The target is a DeoR family transcriptional regulator from Phenylobacterium aquaticum.

Target sequence: MIEYDESHQRAAIQLASDYLLRAVGAANRHLGGDLTRGAVIMGVIQANIRPTAPGGPEHFGPPCLRPVSGGALAAMLGIPAETVRRKVKTLIEEGYLVRVHGGLTVPAEVLARPEISRLVRANYVNLRRLFRQLQRVGVDLGATSLRPEAALET

Starting binder, a three-helix minibinder of 77 residues: MTLFEAALEIFENSDSKEERIFAGTILLQMVAVAELALLASSEDPDDPDYREIARDLRELRDSILDRVDKLFEEIDQ

Modelled complex:
Amino acid sequence: MIEYDESHQRAAIQLASDYLLRAVGAANRHLGGDLTRGAVIMGVIQANIRPTAPGGPEHFGPPCLRPVSGGALAAMLGIPAETVRRKVKTLIEEGYLVRVHGGLTVPAEVLARPEISRLVRANYVNLRRLFRQLQRVGVDLGATSLRPEAALET
Amino acid sequence: MTLFEAALEIFENSDSKEERIFAGTILLQMVAVAELALLASSEDPDDPDYREIARDLRELRDSILDRVDKLFEEIDQ
Repeated sequence: MIEYDESHQRAAIQLASDYLLRAVGAANRHLGGDLTRGAVIMGVIQANIRPTAPGGPEHFGPPCLRPVSGGALAAMLGIPAETVRRKVKTLIEEGYLVRVHGGLTVPAEVLARPEISRLVRANYVNLRRLFRQLQRVGVDLGATSLRPEAALET
Repeated sequence: MTLFEAALEIFENSDSKEERIFAGTILLQMVAVAELALLASSEDPDDPDYREIARDLRELRDSILDRVDKLFEEIDQ
């Protein structure tokens, strides 16, 4: 049974879910198999790019990214705050995180560490896969915006 | 400042190629969300506004993909 309007919505959900599962797999593969550690690192990186961090050094050190609190991170990830605190302590000792006024940041040089660089590259490959899938699904479902642009022949 | 504007600022202006690559992946994720939303829409794909949005997303996507590819090539050298 295939619902007309719901087939496009189901395709979008399937593609988004495939991308999310591949992102989990990349984190597991490249962050030492400790998914909690990977979630904390990636959660801080993502939160640091939040819009209220204008890139000025006054909120956090260079390069300027918005710090995130351990409590906010725990709430976002659905992980007990005590577990996050322990992981944060270890990650600070390993140099992956720095505690600054206002919370946690990932220093820019961490993005160049082989573990993190491989993860970012894997996520990029997954994004390219998602874009190819979006193009293919658009053609297969007949929802192509390119054909209306060429409608002069009809 | 929106997330898009923050990521774009880093992508355009950071001295760190790794930061620029990461910001580029954030921008690409936002484009992908917009493309997924467009796919899920039941709106008329022949609507000129729909087509303009789809074209703008595709051009932005391709521009960012090209620039991220070049950044990776520079790091790999």

The site on the target includes a helical stretch bearing R121, Y124, R128, F131 and L134, an N-terminal helix bearing H8, A12, A16 and Y19, and largely nonpolar patches around I49 and L111. The binder's second helix covers much of this surface, its third helix runs along target R121 to F131, and its first helix sits near target I49 and P51.

All structures and binding effects here are computational predictions, with no experimental measurement behind them. Each design applies script-chosen swaps to the current lead, the best design so far. In the contact descriptions, swapped positions are the binder's and their partners are the target's.

## Design 1

Swapping L to I at position 3, L to Y at position 39 and D to E at position 69 produces looser predicted binding than the starting design, which stays the current lead. In helix 1, I3 gives up leucine's contacts with I49 and P51 and only grazes R50. In helix 2, Y39 trades A12 for H8 and V139, while E69 in helix 3 keeps the bonds to Y124 and R128. Binder T25 also leaves Y124. The lost packing may outweigh the gains around H8.

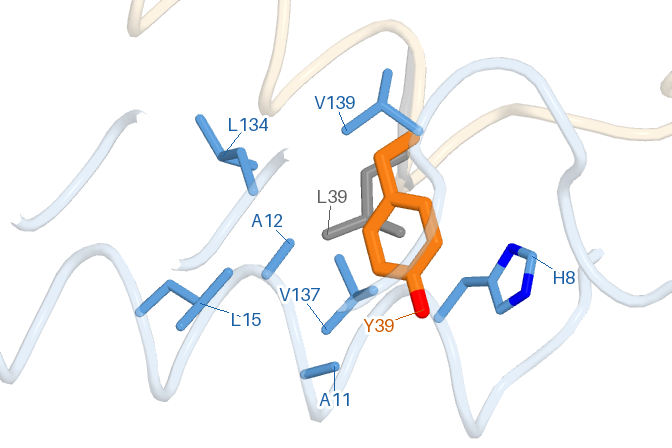
L to Y at position 39 near target H8, A11, A12, V137 and V139, with the old side chain gray, the new one orange and target residues blue. Each close-up shows one of several predicted models, with close polar atoms joined by dashes; the discussion ignores those that don't recur across predictions.

## Design 2

E to Y at position 35, R to V at position 61 and D to Y at position 76: predicted binding far down against the current lead. Y35 in helix 2 keeps F131 and L134 and adds V139, and V61 in helix 3 still meets F131. Y76 exchanges a salt bridge with R121 for a hydrogen bond to S117, and binder F22 loses I49. Either loss could contribute, as could shortening residue 61.

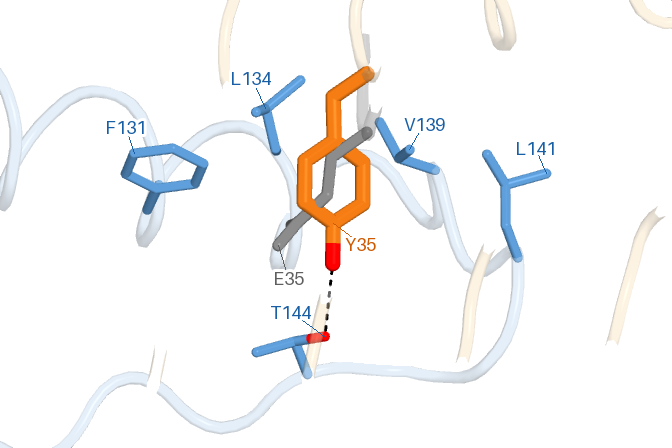
E to Y at position 35, beside target F131, L134 and V139.

## Design 3

Given E to K at position 19, L to W at position 36 and S to M at position 42, the variant is expected to fall short of the current lead. K19 in helix 2 holds A108 but loses L111. W36 hydrogen-bonds to the A12 backbone but leaves L134, and loop residue M42 picks up H8. The binder shifts, perhaps because tryptophan is too bulky for the space against A12 and A16.

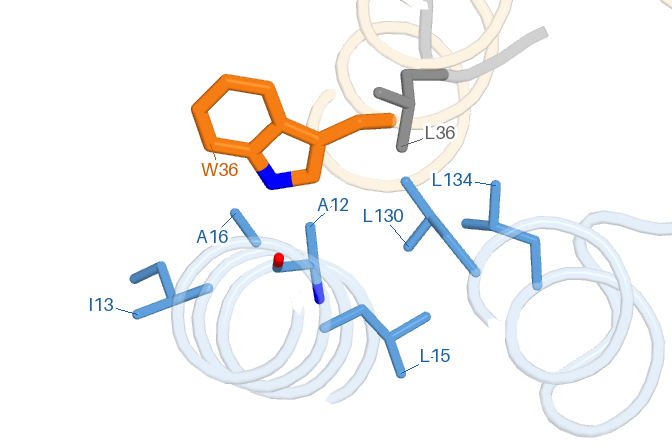
L to W at position 36, with target A12, A16, L130 and L134.

## Design 4

The mutant with A to G at position 7, R to W at position 61 and D to S at position 69 looks like a large step backward in the prediction. It has no reliable placement on the target, so its contacts are unknown. In the current lead, A7 brushes I49, R61 rests on F131, and D69 bonds to Y124 and R128. Serine cannot supply that salt bridge, and glycine may loosen helix 1.

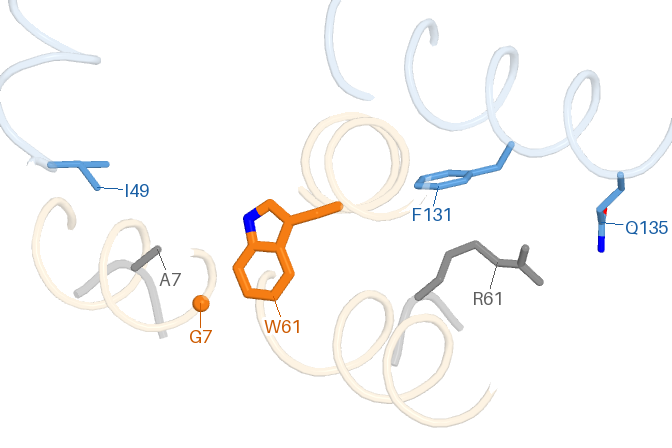
R to W at position 61 and A to G at position 7, laid onto the earlier design's pose near target I49, F131 and Q135.

## Design 5

Swapping V to Y at position 31, A to G at position 40 and F to Y at position 72 produces roughly equivalent predicted binding, and the current lead stays. In helix 2, Y31 has little contact with F131 and G40 little with Q9, where their predecessors sit snugly. Y72 in helix 3 retains R121 and Y124 and adds a hydrogen bond to the R121 backbone. Small gains and losses may cancel.

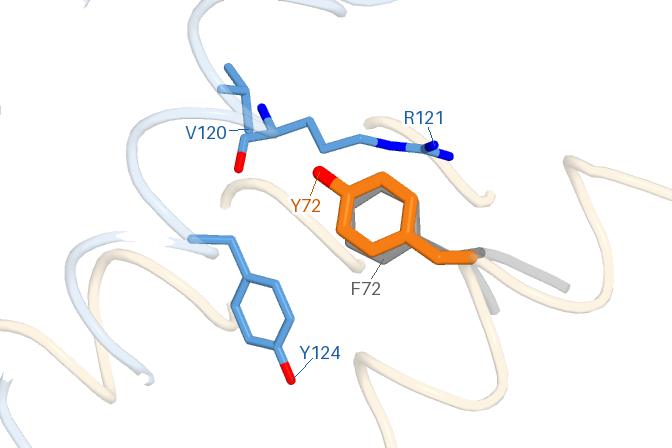
F to Y at position 72, against target V120, R121 and Y124.

## Design 6

E to Q at position 19, E to M at position 35 and L to E at position 65: predicted binding up against the current lead. The binder shifts, yet the partners are unchanged: A108 and L111 for Q19, F131 and L134 for M35, Y124 and R128 for E65. Contacts alone therefore do not explain the gain. Plausibly it helps to remove charge from two nonpolar patches and put an acid near R128. All three swaps carry forward.

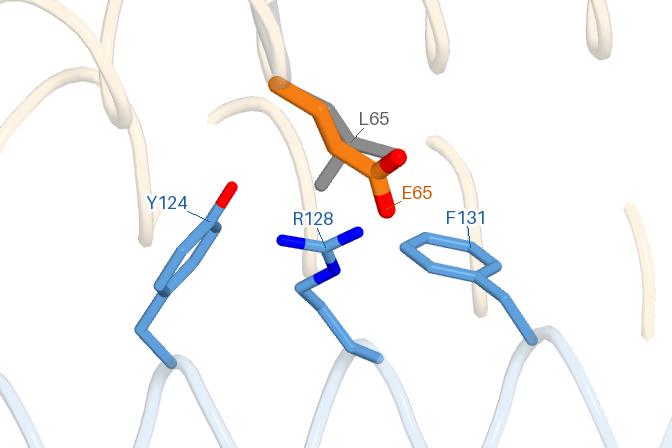
L to E at position 65, near target Y124, R128 and F131.

## Design 7

Given E to L at position 9, V to I at position 31 and R to Y at position 58, the variant is expected to roughly equal the current lead, and is not kept. Position 9 in helix 1 has no steady partner either way. I31 meets F131 as valine does, and Y58 in helix 3 drops only a faint contact with D140. Binder E65 loses its packing against Y124, with no evident net cost.

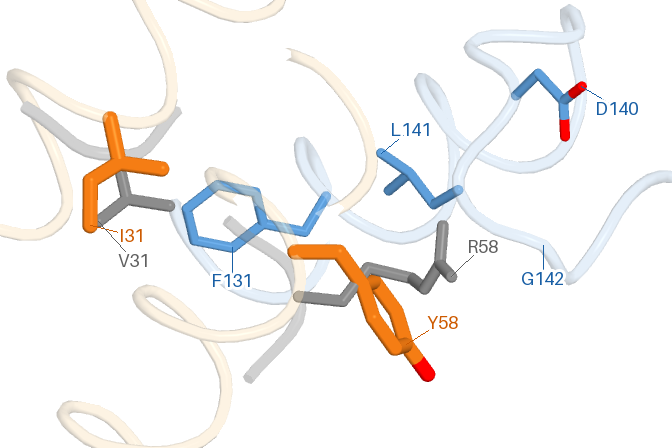
R to Y at position 58 and V to I at position 31, with target F131, D140, L141 and G142.

## Design 8

With M to G at position 1, A to L at position 32 and D to N at position 76, the modelled mutant looks like a step backward. Residue 1 skims P51 either way. L32 in helix 2 adds L130 to F131, but the binder moves, and its Q29, M35 and L36 each lose some packing, which suggests crowding. Neutral N76 also gives up the salt bridge with R121.

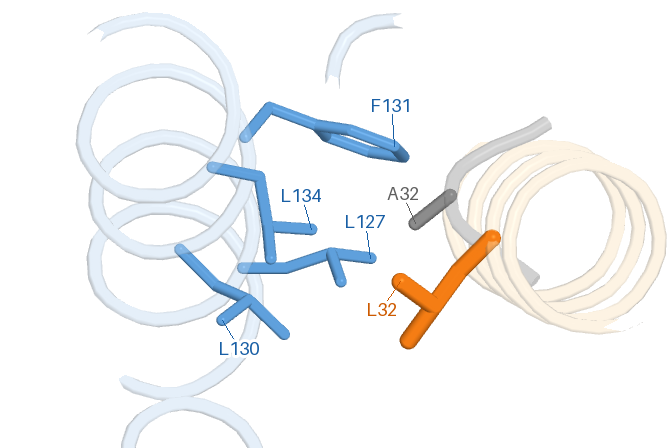
A to L at position 32, among target L127, L130, F131 and L134.

## Design 9

Swapping I to V at position 21, F to R at position 22 and R to V at position 61 produces far looser predicted binding than the current lead. No dependable bound arrangement emerges. In the current lead, I21 grazes V120, R61 lies on F131, and F22 in helix 2 sits against M42, I45 and I49. A charge in that greasy patch is probably costly, though V61 is also shared with design 2.

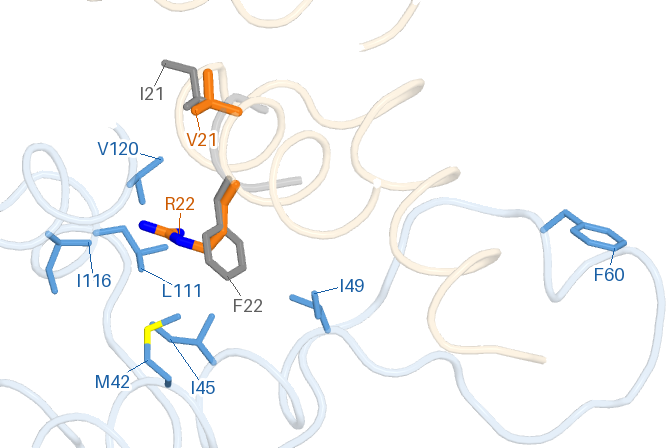
F to R at position 22 and I to V at position 21, near target M42, I45, I49 and V120.

## Design 10

L to Y at position 28, R to F at position 61 and F to W at position 72: predicted binding sharply down against the current lead. The complex is too uncertain to read. Before the swaps, L28 in helix 2 spans Y124 and F131, flanked by R61 on F131 and F72 on R121 and Y124. The new rings may overfill a surface where the target's own aromatics already take up room.

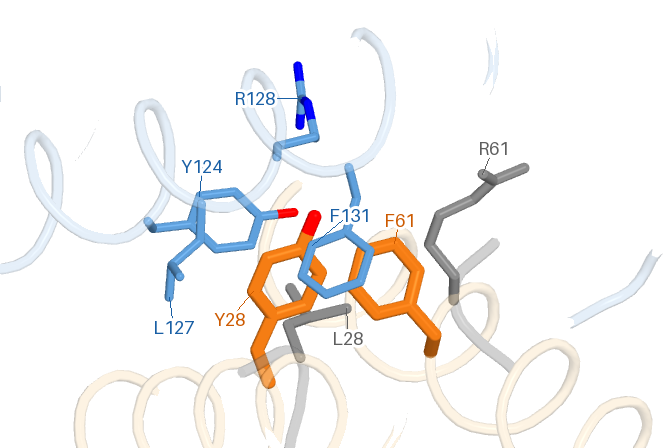
L to Y at position 28 and R to F at position 61, with target Y124, L127, R128 and F131.

## Design 11

Given Q to E at position 19, E to K at position 43 and F to E at position 72, the variant is expected to fall far short of the current lead. E19 keeps A108 and L111, and loop residue 43 loses a marginal contact with Y4. E72 still touches Y124 and gains a salt bridge with R121. The contacts hardly explain so large a drop, but losing the ring at 72 and restoring charge at 19 are plausible causes.

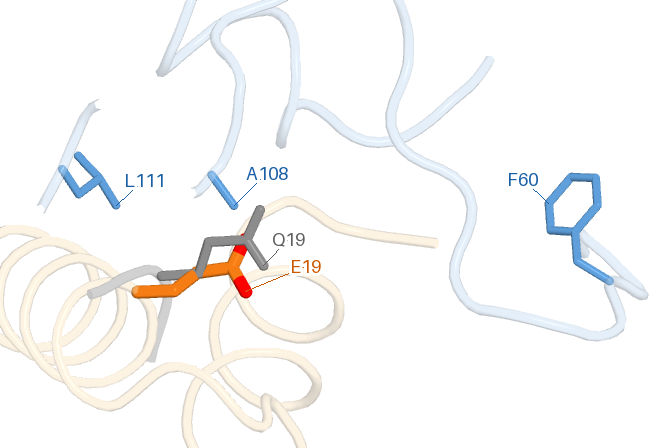
Q to E at position 19, beside target F60, A108 and L111.

## Design 12

The mutant with E to H at position 18, F to T at position 22 and I to M at position 26 looks like an improvement in predicted binding. All three lie in helix 2. H18 keeps L111 and A112 without glutamate's negative charge. T22 gives up phenylalanine's packing and only brushes I45, L111 and V120, while M26 reaches I49 from a position that had no steady partner. Methionine may compensate for the missing ring, and binder A6 also gains R50. The three swaps carry forward together.

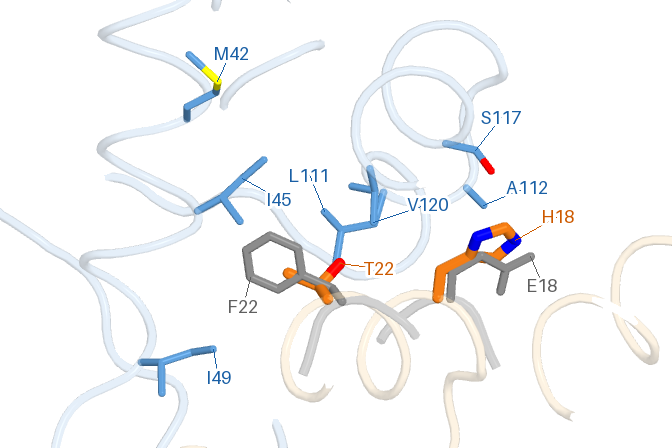
F to T at position 22 and E to H at position 18, near target I45, I49, L111, A112 and V120.

## Design 13

Swapping A to P at position 6, L to F at position 28 and R to F at position 55 produces looser predicted binding than the current lead. P6 trades C64 for T52, F28 adds L127 and R128, and position 55 in helix 3 still has no steady partner. The binder shifts, its M1 losing P51 and C64 and its I10 losing C64. Proline may distort helix 1, and the larger F28 may contribute to the movement.

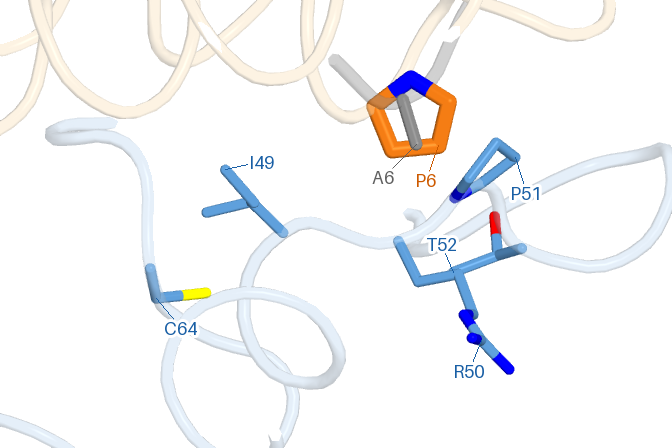
A to P at position 6, with target R50, P51, T52 and C64.

## Design 14

A to S at position 32, R to H at position 51 and E to N at position 65: predicted binding far down against the current lead. The variant cannot be placed with confidence. In the current lead, A32 meets F131, R51 in helix 3 meets L146, and E65 now forms a salt bridge with R128. Removing that charge and setting a hydroxyl against F131 could both hurt.

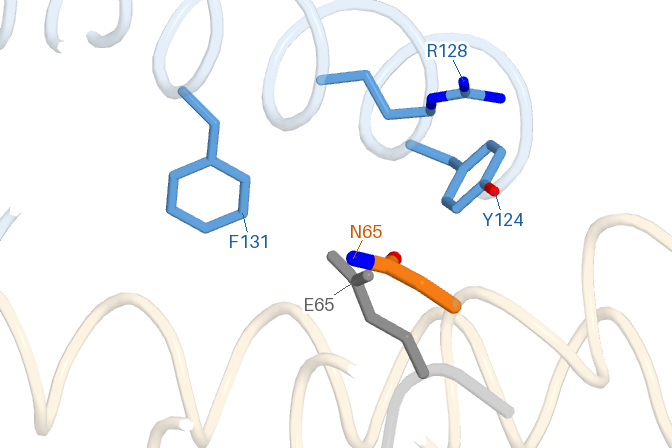
E to N at position 65, beside target Y124, R128 and F131.

## Design 15

Given S to L at position 42, R to Y at position 51 and D to E at position 76, the variant is expected to bind less well than the current lead. L42 loses serine's hydrogen bond to D5 and contacts H8 instead. Y51 leaves L146 and just reaches A143. E76 preserves the salt bridge with R121, so the other two swaps seem likelier causes.

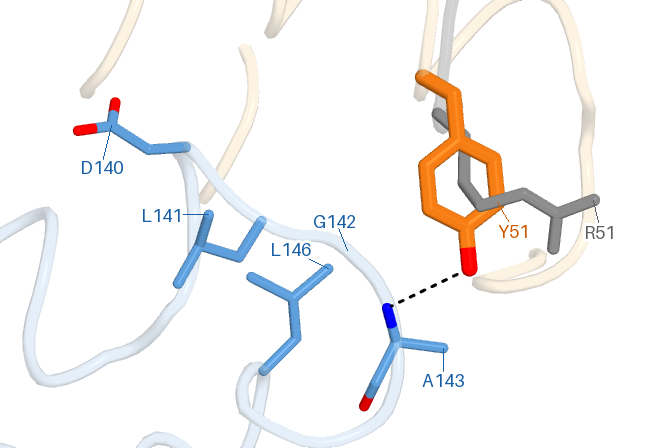
R to Y at position 51, near target D140, L141, A143 and L146.

## Design 16

With L to Y at position 36, R to F at position 61 and E to D at position 65, computed binding takes a step backward. Y36 gains I13 but loses L130 and L134. F61 adds R128, and D65 keeps its partners with an extra hydrogen bond to Y124. The binder shifts, its L28 and A32 leave F131, and its Q29 loses the hydrogen bond to Y19. As in design 3, a ring at 36 may displace helix 2.

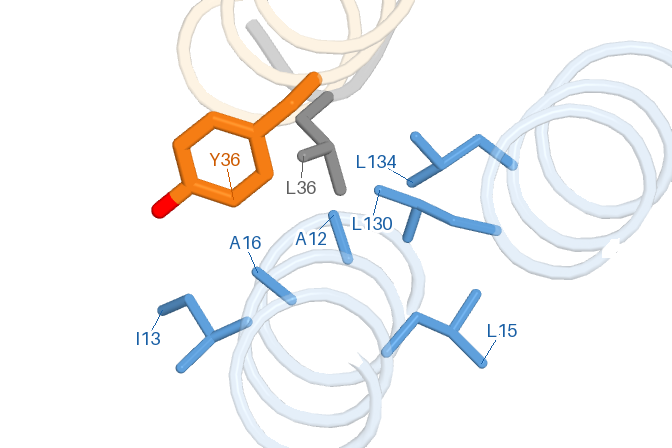
L to Y at position 36, among target A12, I13, A16, L130 and L134.

## Design 17

Swapping L to R at position 28, A to Q at position 40 and A to V at position 54 produces much looser predicted binding than the current lead. There is no trustworthy pose to inspect. Arginine brings charge to leucine's place against Y124 and F131, a likely penalty. The other swaps add bulk where A40 meets Q9 and where A54 in helix 3 grazes D140 and L141.

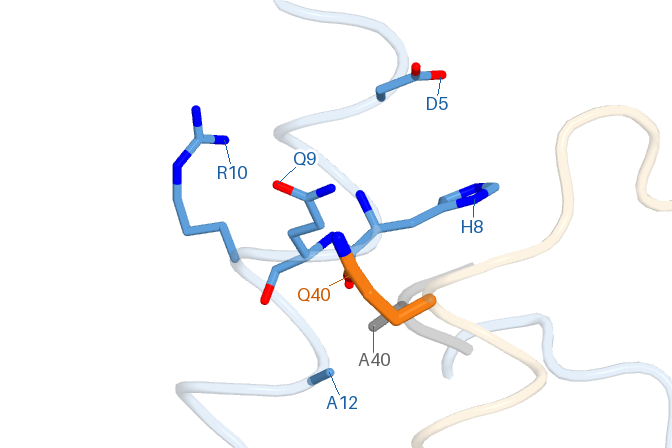
A to Q at position 40, laid onto the earlier design's pose near target D5, H8, Q9 and A12.

## Design 18

A to M at position 6, E to T at position 9 and R to L at position 55: predicted binding down against the current lead. M6 trades C64 for I49, T9 settles against P63, and L55 skims L141. Binder M1 and I10 both lose C64, and I10 also loses L65. The longer side chain at 6 may lift helix 1 off this target loop.

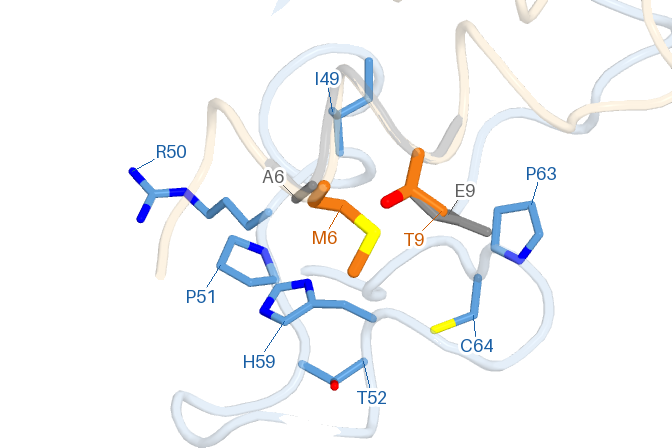
A to M at position 6 and E to T at position 9, with target I49, R50, P51, P63 and C64.

## What the predictions favor

Design 12 is the best overall, with a confidently modelled interface and far better predicted binding than the start. It carries Q19, M35 and E65 from design 6, plus H18, T22 and M26.

Final sequence: MTLFEAALEIFENSDSKHQRITAGTMLLQMVAVAMLALLASSEDPDDPDYREIARDLRELRDSIEDRVDKLFEEIDQ

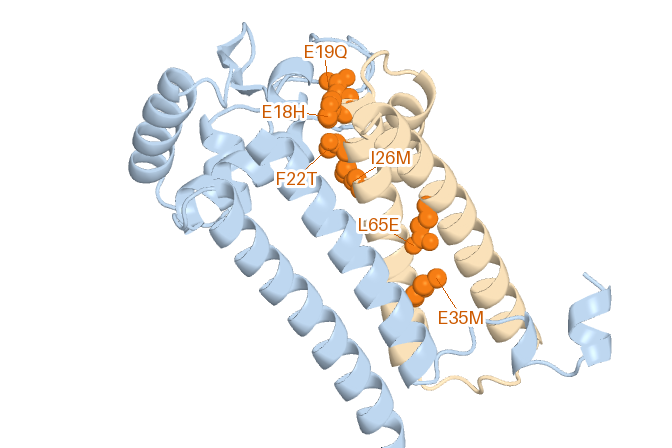
The whole final complex, with the target pale blue, the binder pale orange and side chains that differ from the start as orange spheres.

Since swaps always come in groups, preferences at single positions are inferences. The predictions favor a compact nonpolar face on helix 2: binder L28, V31, A32 and M35 around target F131, and binder L36 and L39 against target A12 and its neighbors. Binder Q29 adds a hydrogen bond to target Y19. Earlier in that helix, they favor histidine and glutamine over acids at 18 and 19, beside target L111, and accept a small residue at 22 when methionine at 26 covers target I49.

On helix 3, they favor acids at 65 and 69 for target R128 and at 76 for target R121, phenylalanine or tyrosine at 72 against target Y124, and arginine at 61 along target F131. Every design replacing that arginine fares worse. At the edges, binder A6 and I10 suit the target loops around P51 and C64, and binder S42 bonds to target D5.

The predictions disfavor designs with aromatic rings at 28 or 36, arginine at 22 or 28, or replacements for the alanines at 6 and 32. Extra contacts from a larger side chain often come with lost contacts elsewhere, so the modelled preference is for side chains that match the local chemistry and fit the available space.